Target, an InsO family transposase protein from an unclassified Streptomyces (possibly a single domain): MRITGIEGRHLRRRKRTTVPDRIASPAPDLVQRVFHAGDLDEKWCGDITYVQVGGSWMYLACVLDICSRRVLGWSMASHMRTELVIDALNMAVATRGGSVTGVIFHADRGAQYTAAMFAQVCDGYGIRRSMGRVGSSYDNALAESFWQGLKRETMYQRLFTTMRQARLEIFQWLTYYNVRRRHSALNYLSPVEFEQQHLSAAKLAIAA

Starting nanobody, numbered sequentially rather than by an antibody scheme: EVQLVESGGGLVQAGGSLRLSCVASGITISGDLLAWYRQPPGNERDWVATIIDGETKYADSVKGRFTVSRDNAKNTLYLQMNSLEPEDTATYYCWDDYKAIWGQGTLVTVSS

The site is mostly helical. One target stretch presents R164, R167, L168, F171, Q172, T175 and R180, and another presents D87, M91 and A94 to R96, with loop residue R70 and strand residues W74 and M76 nearby. The nanobody meets it with its CDRs and its framework. All structures here are predictions, and every outcome is computed from them rather than measured. Each candidate is built on and compared with the template, the best design so far.

K57Q/Y98D raises predicted affinity sharply. In CDR2, Q57 lies against target Q172 as the lysine did. In CDR3, D98 keeps the tyrosine's contact with target R167 and adds a salt bridge, while the neighboring binder D97 gains a hydrogen bond to target W74 and contact with F171. Extra negative charge beside the arginine is a plausible cause, though the mutations are not separated here. This candidate becomes the template.

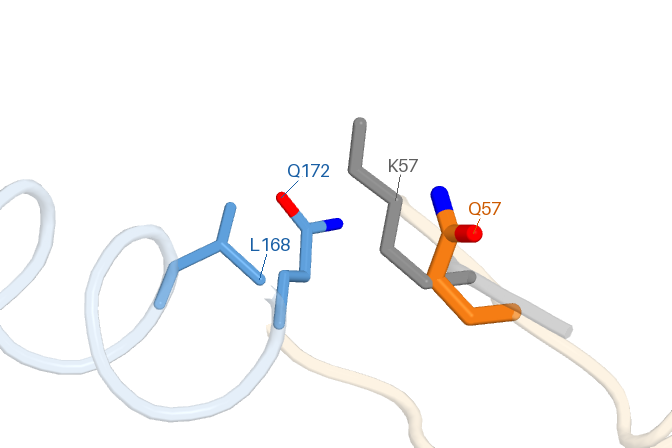
K57Q near target L168 and Q172, with the old side chain gray, the new one orange and target residues blue. Only one of the repeated predictions is pictured each time, with dashes for its possible hydrogen bonds; some don't hold up in repeat predictions, and the text doesn't count them.

L33N is predicted to be very harmful. The CDR1 leucine rests on target R167 and F171, and with asparagine the model cannot place the nanobody reliably. A shorter, polar side chain probably makes a poor partner for the phenyl ring and the arginine's aliphatic stem.

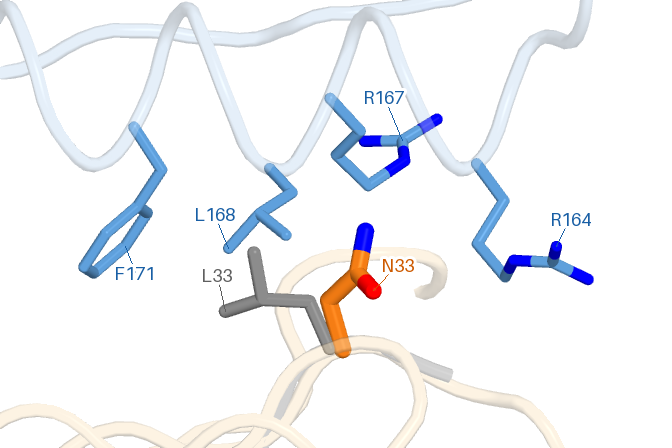
L33N laid onto the template's pose, with target R164, R167, L168 and F171.

With D97Y/A100T, predicted binding is greatly reduced. Binder D97 has a salt bridge and a backbone hydrogen bond with target R167, besides its contacts with W74 and F171, and binder A100 touches target D87. The candidate has no dependable pose. Replacing a small, well-connected acid with a bulky ring is the likelier problem, but threonine may contribute.

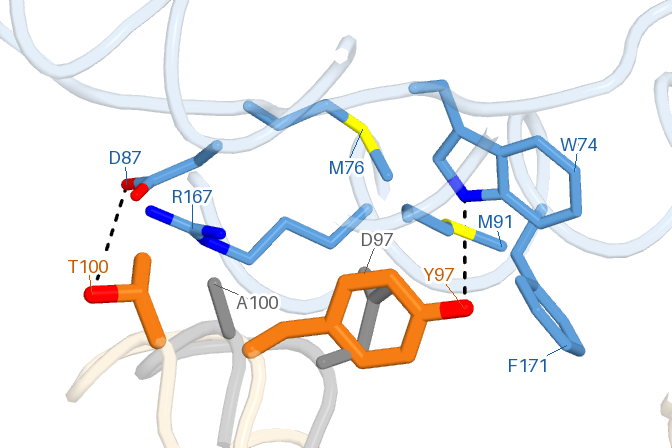
D97Y/A100T with target W74, M76, D87, M91, R167 and F171.

G31Y/L33W is strongly disfavored by the calculation. Binder G31 only grazes target R164, while L33 already sits against R167 and F171. These large aromatics may overcrowd CDR1, but the docking is too uncertain to show how.

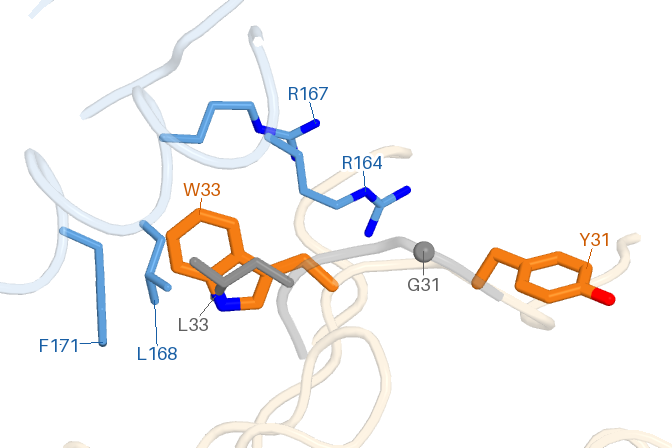
G31Y/L33W with target R164, R167, L168 and F171.

L33M/D98Y makes binding much less likely, by the model. Methionine keeps the leucine's contacts and also reaches target L168. The restored tyrosine still touches target R167 but cannot form the salt bridge, and binder D97 loses its hold on W74 and F171. The added hydrophobic contact apparently does not make up for the disturbance in CDR3.

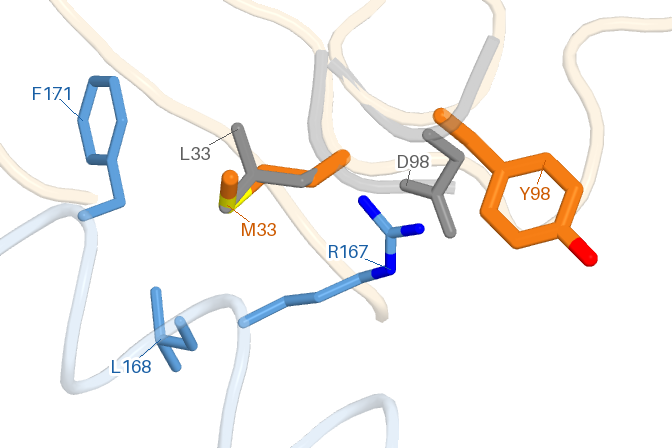
L33M/D98Y with target R167, L168 and F171.

G54D improves predicted binding. Neither residue at this CDR2 position makes a lasting contact with the target. Elsewhere, binder L33 gains contact with target L168, and binder D53 stops packing against target R164. The contacts do not clearly explain the gain, which might reflect loop shape or negative charge near an arginine-rich surface. D54 joins the template.

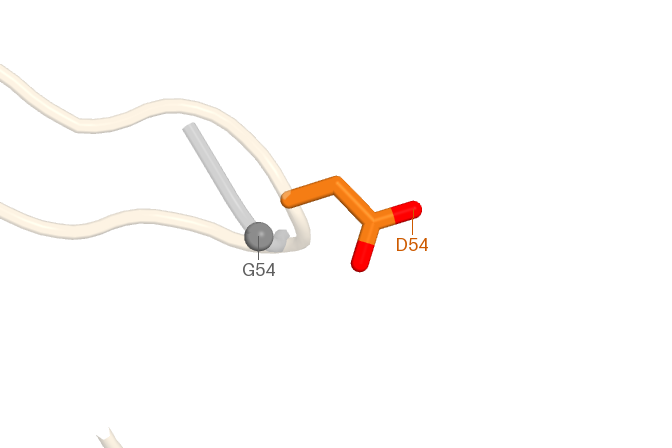
G54D, with no target residue close enough to be drawn.

Predicted affinity rises with I52L/Q57L. In CDR2, L52 covers target R164 and L168 as isoleucine did, and L57 takes over the contact with Q172. Binder G31 loses a backbone hydrogen bond to R164. Since the mutated positions keep their partners, a better hydrophobic fit is only an inference. Both leucines are carried forward.

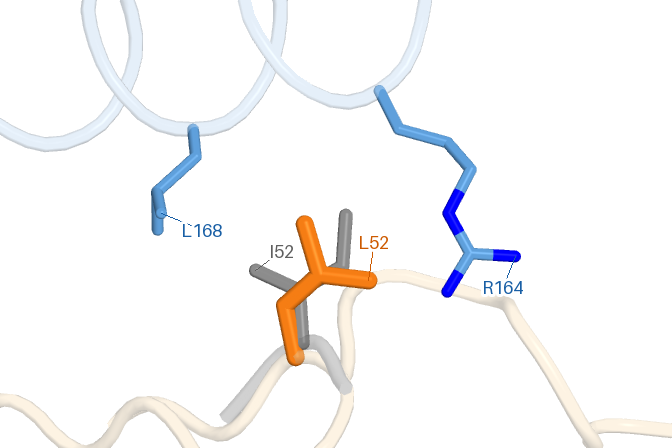
I52L with target R164 and L168.

D98Y, this time alone, reduces predicted binding. Tyrosine stays against target R167, but the salt bridge goes, as does the backbone hydrogen bond between binder D97 and that arginine. This isolates a preference for aspartate over tyrosine at 98, probably because it both pairs with the charge and helps position its neighbor.

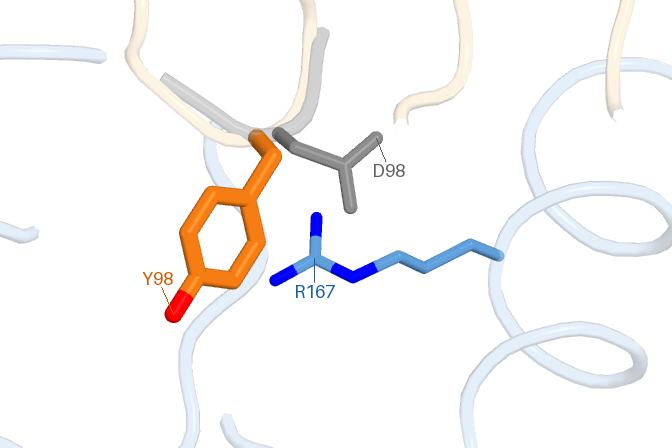
D98Y with target R167.

L52A/L57V is disfavored by the calculation. A52 still touches target L168 but no longer reaches R164, while V57 remains against Q172. Binder G31 and D53 recover their earlier interactions with R164, which is not enough. The lost bulk at 52 is the more evident cost, although both side chains shrink.

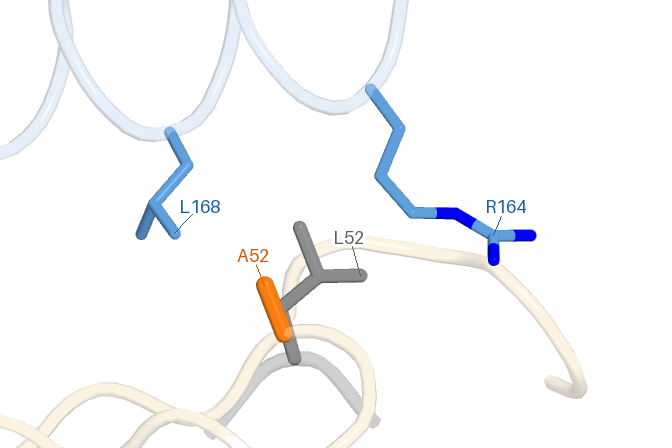
L52A with target R164 and L168.

Predicted affinity falls steeply with L33P/L57Q, and no convincing pose remains. The template's L33 spans target R167, L168 and F171, and its L57 touches Q172. Glutamine at 57 was tolerated in earlier templates, so suspicion falls on proline, which has less reach than leucine and constrains the CDR1 backbone.

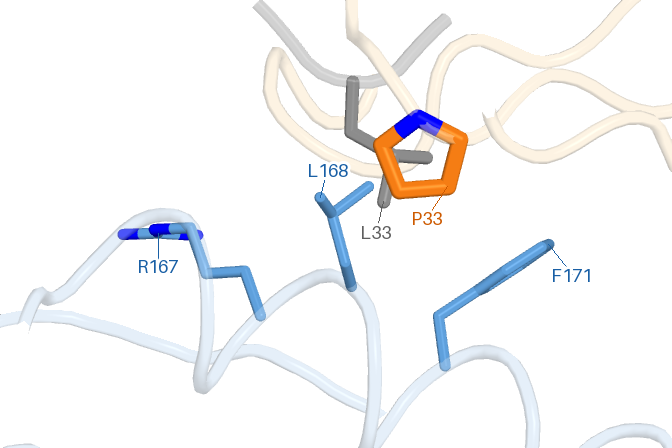
L33P with target R167, L168 and F171.

The model rates A35I/D97T far less likely to bind. Binder A35 only brushes target F171, whereas isoleucine presses on both F171 and W74. T97 contacts target W74 and M91 but gives up the aspartate's salt bridge and hydrogen bonds. The framework suffers too: binder E44 leaves target R96, R45 loses its backbone bond to T95, and D46 loses its salt bridge to R70. These more distant losses suggest that the nanobody sits differently.

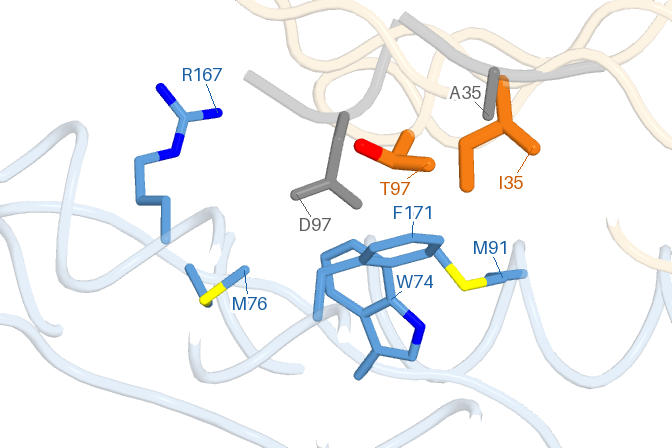
A35I/D97T with target W74, M76, M91, R167 and F171.

L33F/L57M brings a large drop in predicted affinity. F33 touches the same target residues as leucine, and M57 adds F171 to its contact with Q172. However, binder D97 loses its hydrogen bonds to target W74 and R167 and its contact with F171. Added bulk around F171 may displace the aspartate, and either mutation could be responsible.

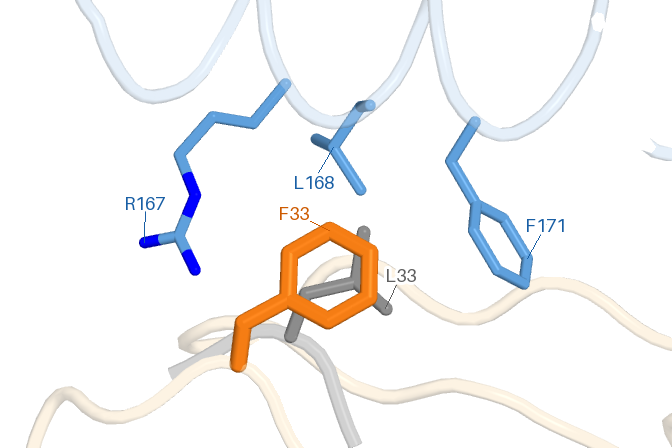
L33F with target R167, L168 and F171.

Predicted binding is much reduced by A35V/T50I. Valine meets target F171 more fully than alanine, and isoleucine in CDR2 keeps the threonine's contact with that ring. Meanwhile binder W47 comes off F171, R45 stops packing on target T95, and the salt bridge from binder D46 to target R70 breaks. The larger side chains seem to prop the framework away from the target.

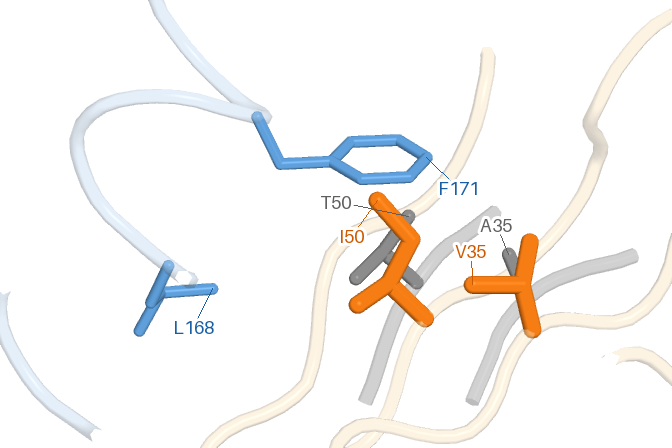
A35V/T50I with target L168 and F171.

L57D leaves predicted binding essentially unchanged. Aspartate hardly reaches target Q172, where leucine makes full contact, so that contact appears dispensable. This hints that the earlier gain from I52L/Q57L owes more to position 52. The template keeps L57.

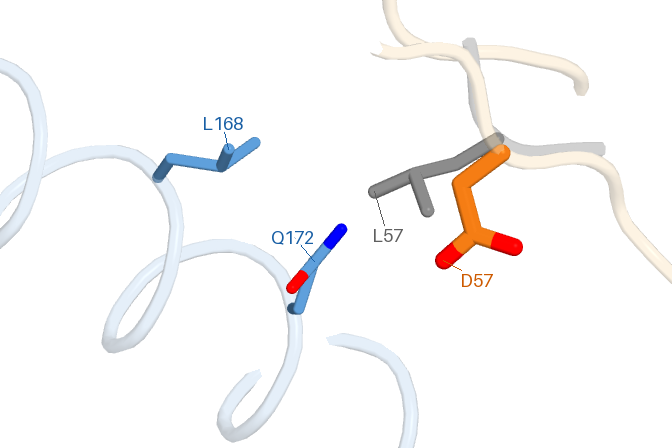
L57D with target L168 and Q172.

The calculation heavily disfavors L57V/D97E. V57 preserves the contact with target Q172. E97 retains the salt bridge to target R167 and the contact with F171, but loses the hydrogen bond to W74 and the backbone bond to R167. Given the tolerance at 57, glutamate's extra methylene is the likelier cause, suggesting that the correct charge is insufficient without the correct length.

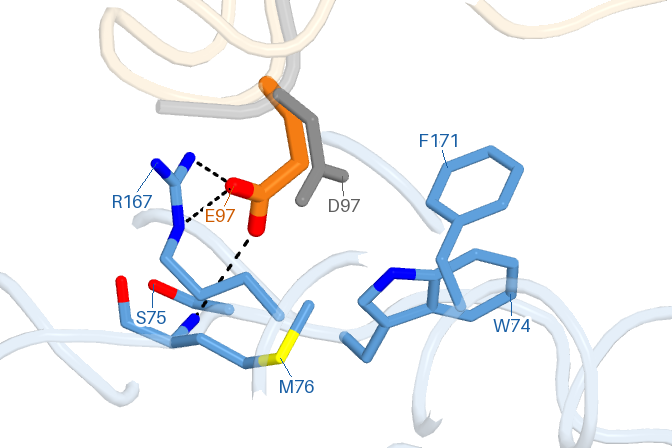
D97E with target W74, S75, M76, R167 and F171.

The best design overall carries I52L/G54D/K57L/Y98D. Its interface is modelled with confidence, and its predicted binding is greatly improved over the start.

Final sequence: EVQLVESGGGLVQAGGSLRLSCVASGITISGDLLAWYRQPPGNERDWVATILDDETLYADSVKGRFTVSRDNAKNTLYLQMNSLEPEDTATYYCWDDDKAIWGQGTLVTVSS

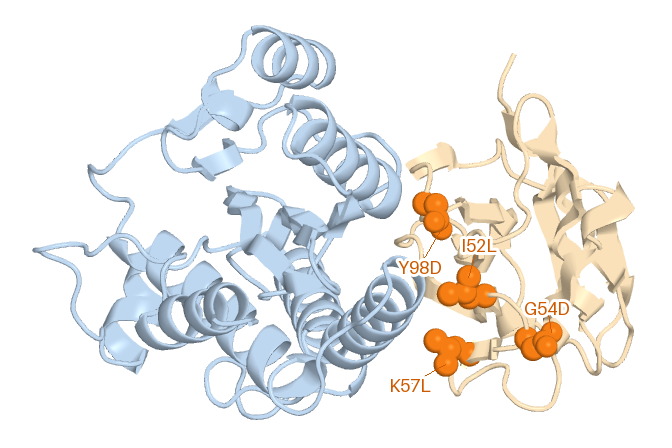
The final complex, with the target pale blue, the binder pale orange and side chains that differ from the start as orange spheres.

For this target, the predictions favor a close-fitting hydrophobic patch around target F171 and L168, bordered by acids that meet the arginines. Binder L33 is central, and every candidate replacing it fares much worse, though only asparagine is tested alone. Binder W47 and T50 also cover F171, and leucine suits position 52, against target R164 and L168. In CDR3, aspartate is favored at 97, where it links target W74 and R167, and at 98, where it also pairs with R167. D54 helps without steady contact, while 57 accepts either leucine or aspartate.

The modelled interface also rests on salt bridges from binder D53, D46 and D60 to target R164, R70 and R180, respectively, and on binder R45 lying along target A94 and T95, although none of these binder positions is mutated. The calculations argue against removing or lengthening the CDR3 acids, shortening 52, or adding bulk at 33, 35 and 50, with the caveat that most of this evidence comes from paired mutations. Extra packing near F171 is disfavored when it comes with the loss of D97's hydrogen bonds or the framework's contacts.